The target is a metallo-beta-lactamase superfamily protein from Alphaproteobacteria.

Target sequence: MKQISDRLWISPQIETGAIAALKDKGFAGIVNNRPDGEEPRQPAAATNRLEAEAHGLNYTHIPIVPGQISEDQVRDFQNALNDSDGPVIAHCKTGTRSATLYAIGEVMDGRMSHTEVKELGERLGVDLTGATKWLQSHGYS

Starting minibinder: NPADEGLSPGEKRYAAAERKAGRLARLIPVIVRSIQRGERETVEFYLELLTPEELRHFARLFEEVARAAQ

The predicted pose of the binder on its target:
Amino acid sequence: MKQISDRLWISPQIETGAIAALKDKGFAGIVNNRPDGEEPRQPAAATNRLEAEAHGLNYTHIPIVPGQISEDQVRDFQNALNDSDGPVIAHCKTGTRSATLYAIGEVMDGRMSHTEVKELGERLGVDLTGATKWLQSHGYS
Amino acid sequence: NPADEGLSPGEKRYAAAERKAGRLARLIPVIVRSIQRGERETVEFYLELLTPEELRHFARLFEEVARAAQ
Repeated sequence: MKQISDRLWISPQIETGAIAALKDKGFAGIVNNRPDGEEPRQPAAATNRLEAEAHGLNYTHIPIVPGQISEDQVRDFQNALNDSDGPVIAHCKTGTRSATLYAIGEVMDGRMSHTEVKELGERLGVDLTGATKWLQSHGYS
Repeated sequence: NPADEGLSPGEKRYAAAERKAGRLARLIPVIVRSIQRGERETVEFYLELLTPEELRHFARLFEEVARAAQ
């Protein structure tokens, strides 16, 4: 798992069988940024929600289709982080969409520059050019 | 653990050991699939979910099997 902020981690797809171990690691919540049905044998969000809630983890599903991010989804993501009582892990297939939502929100709020987004992507080994493109097309240059 | 409320100390120990074994049994198939797909970062993620004790246990078993295969 990759730490993106003081209270946010990103990961690849979270399998249902891993959710108990995430609780044991001290996570308070999971954010799922993956639409259901992207791959065969992908865990359904509803299945993972039931497992997370059974272990006392908060579970938020904010599905992101690649290239189709809205400001409302960015704000929903930020609200899920801000409302958590502890550390959060967010995922999609690889974690890139989750990191993209984070980076967009930080620039929208003036806490990060485009240069700092680039540096973040380099530090994490994550391609954040989708965040840069979204920000430019929405007037955050 | 709230599920253990009302249990004796011995019953609590047994319930905790059973949960630990069940957690590991769920993770092993995921780790194996990730290895078979060659997904290094995914393998590393799921290995990070193992406790140090679980990691040492698998390392010991793999070493024993490797020696026996000589």

All structures and binding outcomes here are computed predictions, not measurements.

Problem: What happens to binding if the binder has valine in place of Phe45 and aspartate in place of Glu48?

Solution: Predicted binding gets much weaker. In helix 2, Phe45 nestles among target Met1, Ser11, Pro12, Leu22 and Ile89, while Glu48 hydrogen-bonds to target Met1 and Lys25. The variant cannot be placed reliably on the target. Valine probably underfills this largely hydrophobic patch, though aspartate may share the blame.

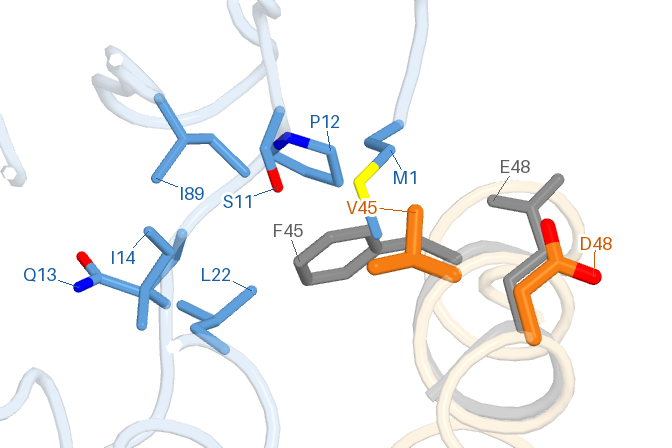
Valine in place of Phe45 and aspartate in place of Glu48, near target Met1, Pro12 and Leu22, with old side chains gray, new ones orange and target residues blue. Throughout, dashed lines are the polar contacts of just the one model drawn; only those that persist from model to model count as bonds in the text.

Problem: Compared with the best design so far, does proline in place of Ala25 improve binding?

Solution: No, predicted binding is on a par. Neither residue at this helix 1 position keeps contact with the target, and alanine stays.

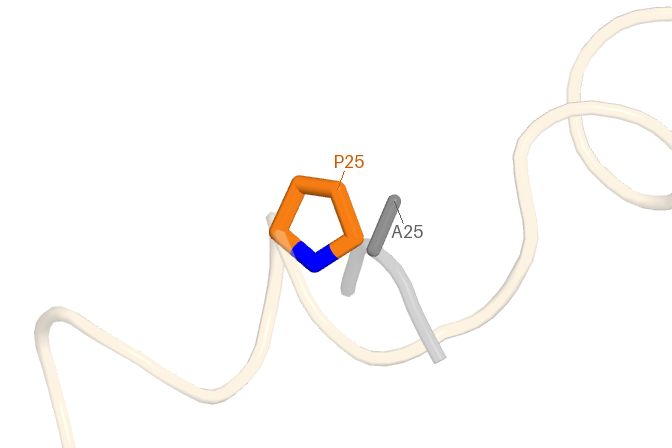
Proline in place of Ala25, with no target residue near enough to draw.

Problem: Good or bad for binding: tryptophan in place of Leu49?

Solution: Very bad, by prediction. Leu49, in helix 2, rests against target Ala21 and Leu22. With tryptophan, no dependable bound arrangement emerges, suggesting that its double ring is too bulky to sit against this target helix.

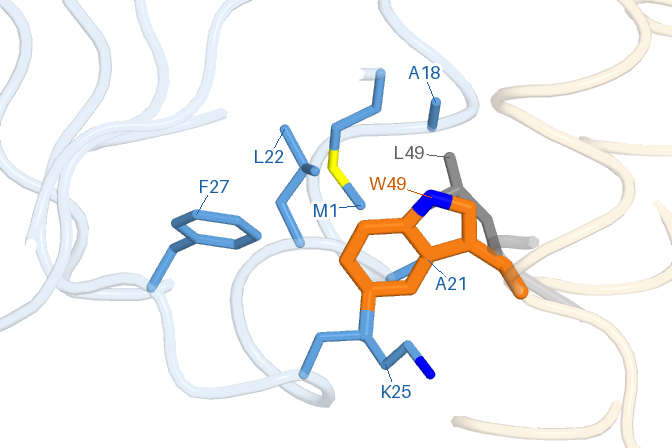
Tryptophan in place of Leu49, near target Ala21, Leu22 and Lys25.

Problem: Weaker or stronger: the binder with asparagine in place of Glu41?

Solution: Neither, as modelled. Glu41, in helix 2, forms a salt bridge with target Lys2, whereas neutral asparagine finds no lasting partner. The bridge seems dispensable, but the edit is not kept.

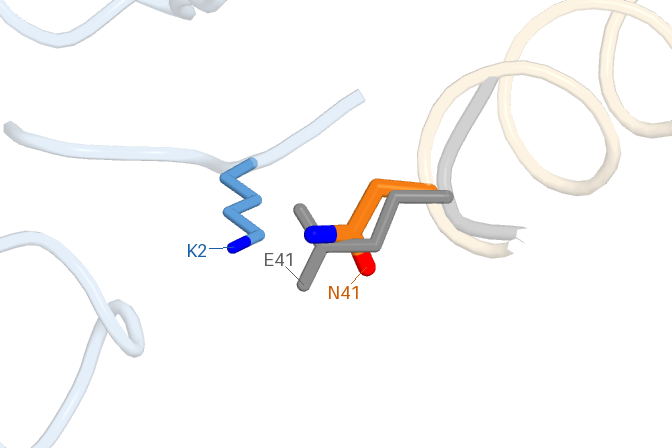
Asparagine in place of Glu41, near target Lys2.

Problem: With isoleucine in place of Leu27, is the binder worse than the best design so far?

Solution: No, it is predicted to bind about the same. Leu27, in helix 1, lies against target Ala18, while isoleucine only grazes target Gly17. Either hydrophobic shape appears acceptable, and leucine stays.

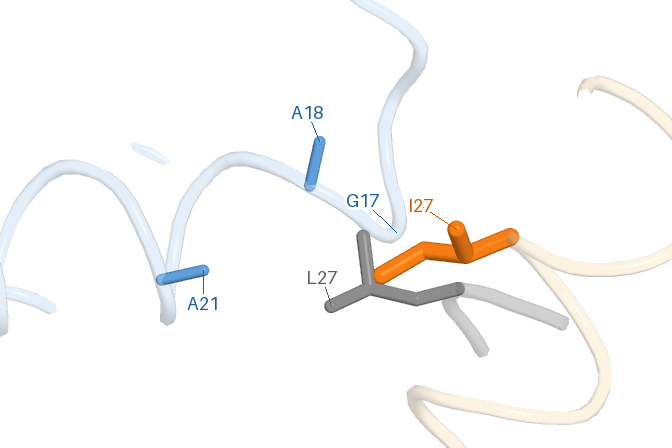
Isoleucine in place of Leu27, near target Gly17, Ala18 and Ala21.

Problem: How would you characterise binding with threonine in place of Arg26?

Solution: Essentially unchanged, in the prediction. Both residues touch target Gly17 from helix 1. Only arginine forms a salt bridge with target Glu51, so that pairing apparently adds little. Arginine remains.

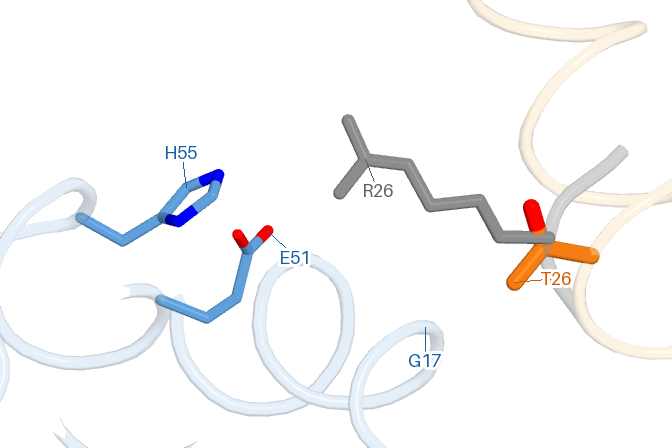
Threonine in place of Arg26, near target Gly17, Glu51 and His55.

Problem: What happens to binding if we go with tyrosine in place of Arg23 and asparagine in place of Tyr46?

Solution: Computed binding gets far weaker. Arg23, in helix 1, touches target Ala21 and pairs with target Asp24. Tyr46, in helix 2, lies against target Glu15 and Ala18 and hydrogen-bonds to the target backbone at Gln13 and Glu15. The variant yields no trustworthy complex. Asparagine is plausibly too short to do the work of Tyr46, but this step does not separate the edits.

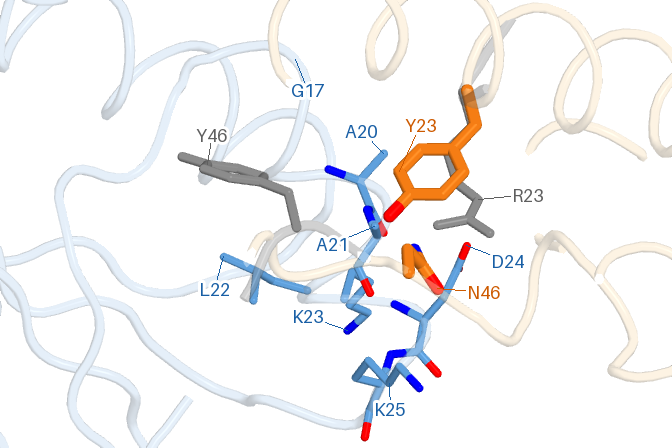
Tyrosine in place of Arg23 and asparagine in place of Tyr46, laid onto the earlier design's pose near target Gly17, Ala21 and Asp24.

Problem: Compared with the best design so far, does asparagine in place of Thr42 improve binding?

Solution: Yes, predicted binding improves, and the edit is carried forward. Both residues meet target Pro12 from helix 2, while binder Val30 gains a contact with target Gly17. The benefit may come from a subtle reseating of the binder.

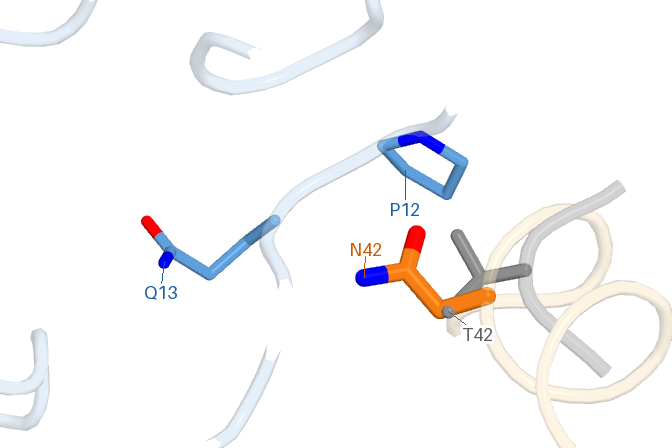
Asparagine in place of Thr42, near target Pro12 and Gln13.

Problem: Good or bad for binding: leucine in place of Phe45 and aspartate in place of Glu48?

Solution: Bad, with a large predicted loss. Phe45 fills its patch, which now includes target Ile14, and Glu48 reaches the backbone of target Met1. The variant has no reliable placement. Leucine may be a poor substitute for the ring, but both steps that remove Phe45 also shorten Glu48, so either edit could be responsible.

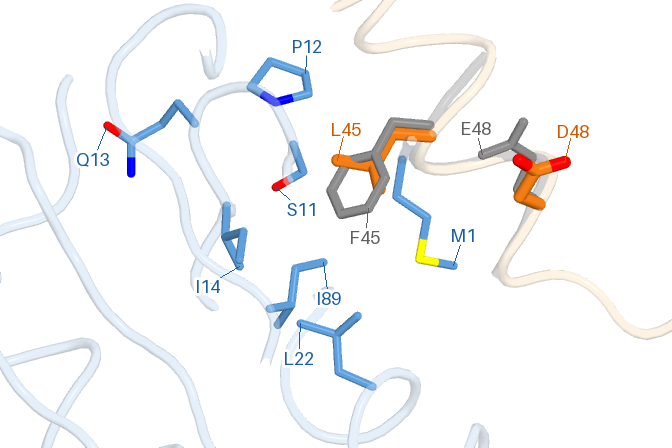
Leucine in place of Phe45 and aspartate in place of Glu48, near target Met1, Ile14 and Ile89.

Problem: Weaker or stronger: the binder with proline in place of Arg60?

Solution: Much stronger, as computed, and proline joins the best design so far. Neither residue at this helix 3 position holds a contact with the target, and elsewhere binder Arg23 merely stops touching target Ala20. The contacts do not explain the gain.

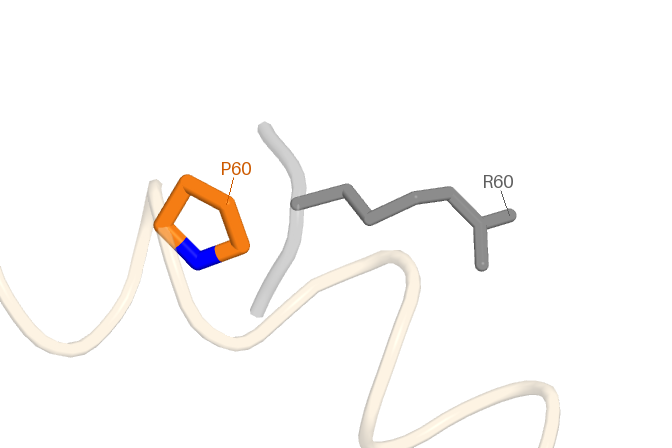
Proline in place of Arg60, with the old binder laid onto the new pose and no target residue near enough to draw.

Problem: With serine in place of Arg23, is the binder worse than the best design so far?

Solution: No, it is expected to bind about the same. Arginine touches target Ala21 and forms a salt bridge with target Asp24. Serine instead touches target Ala20 and hydrogen-bonds to the same aspartate, apparently an even trade. The best design so far is unchanged.

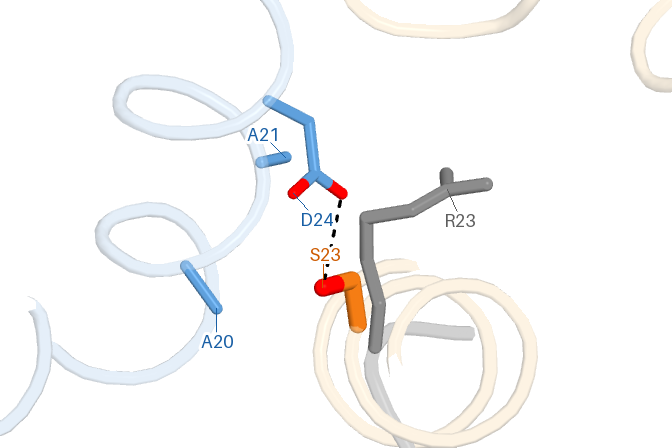
Serine in place of Arg23, near target Ala20, Ala21 and Asp24.

Problem: How would you characterise binding with arginine in place of Lys20?

Solution: Predicted binding is roughly unchanged. This helix 1 position stays positive, and neither side chain engages the target consistently. The best design so far stands.

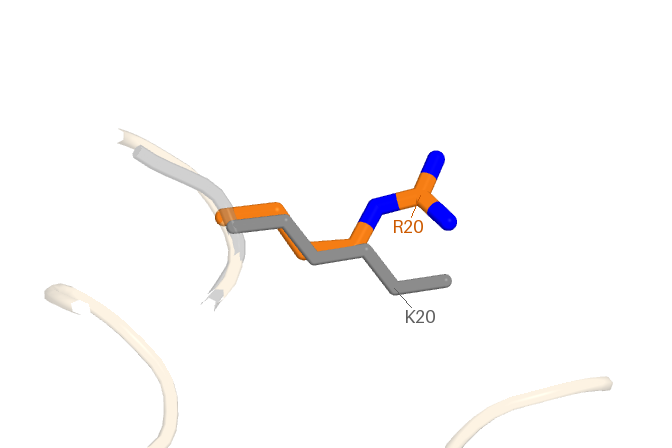
Arginine in place of Lys20, with no target residue near enough to draw.

Problem: What happens to binding if we go with both arginine in place of Lys20 and serine in place of Arg23?

Solution: Predicted binding improves, and both edits are kept. Arg20 takes over the salt bridge to target Asp24, while Ser23 hydrogen-bonds to that aspartate and touches target Ala20. Binder Leu27 also gains a backbone-to-backbone hydrogen bond with target Gly17. Neither edit helps alone, so the small serine may clear room for Arg20 and let the helices settle together.

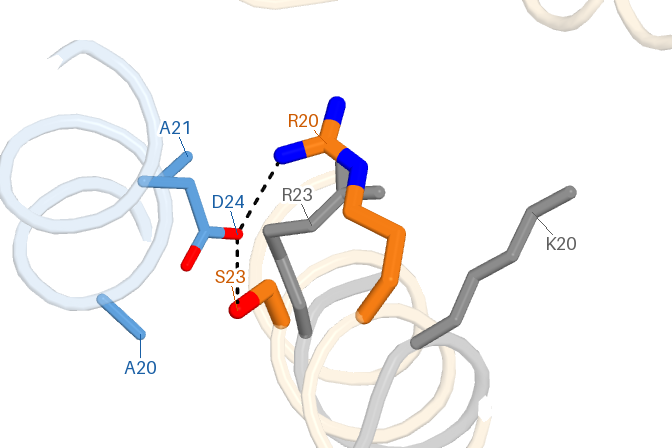
Arginine in place of Lys20 and serine in place of Arg23, near target Ala20, Ala21 and Asp24.

Problem: Compared with the best design so far, does lysine in place of Val30 improve binding?

Solution: No, predicted binding declines sharply. Val30, in helix 1, sits against target Glu15 and Gly17, and the lysine variant finds no convincing fit. Despite the nearby glutamate, this spot is probably too tight for a long, charged side chain.

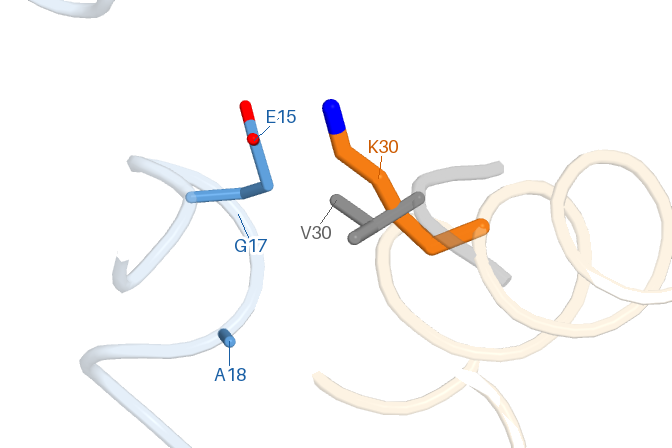
Lysine in place of Val30, near target Glu15, Gly17 and Ala18.

Problem: Good or bad for binding: glutamate in place of Arg26 and glutamine in place of Glu48?

Solution: Neither good nor bad, as modelled, and the pair is not kept. Glu26 still touches target Gly17 but loses the bridge to target Glu51, which again looks dispensable. Gln48 preserves the hydrogen bonds to target Met1 and Lys25 and also leans on that methionine, suggesting that reach matters more than charge here.

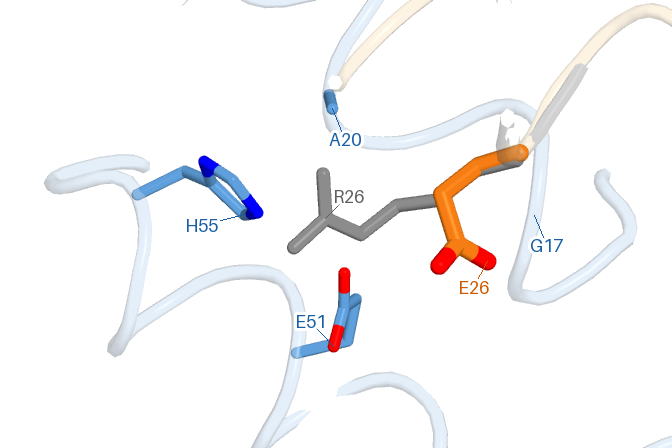
Glutamate in place of Arg26, near target Gly17, Glu51 and His55.

Problem: Weaker or stronger: the binder with leucine in place of Asn42?

Solution: Neither, by prediction. Leucine keeps the contact with target Pro12 and adds target Gln13, but binder Phe45 loses touch with target Leu22. These changes may offset each other, and asparagine stays.

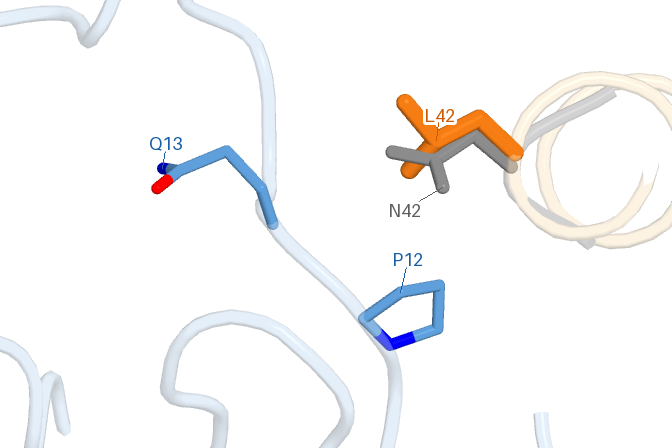
Leucine in place of Asn42, near target Pro12 and Gln13.

The best design overall has arginine in place of Lys20, serine in place of Arg23, asparagine in place of Thr42 and proline in place of Arg60. Its interface is confidently modelled, and it is predicted to bind far better than the start.

Final sequence: NPADEGLSPGEKRYAAAERRAGSLARLIPVIVRSIQRGERENVEFYLELLTPEELRHFAPLFEEVARAAQ

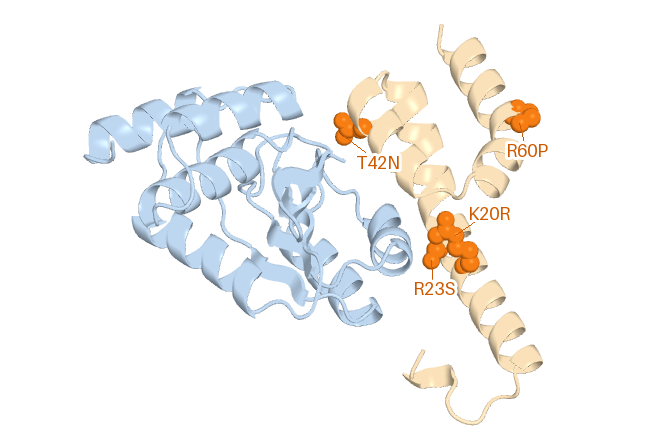
The final complex, with the target pale blue, the binder pale orange and side chains that differ from the start as orange spheres.

Against this target, the predictions favor a helix 2 core of Phe45 in the hydrophobic patch, Tyr46 bonding to the target's loop backbone, and a medium-sized hydrophobic Leu49. Position 48 accepts glutamate or glutamine, both long enough to reach target Met1. The case for positions 45, 46 and 48 rests on contacts and paired edits. At position 42, asparagine outperforms threonine, and leucine does about as well as asparagine.

In helix 1, the predictions favor compact Val30, leucine or isoleucine at position 27, and Arg20 together with Ser23 around target Asp24. They also favor Pro60, away from the interface, for reasons that remain unclear. The salt bridges from binder positions 26 and 41 appear optional. The predictions argue against great bulk at position 49, a long charged residue at 30, shrinking 45 and 48 together, and combining Tyr23 with Asn46.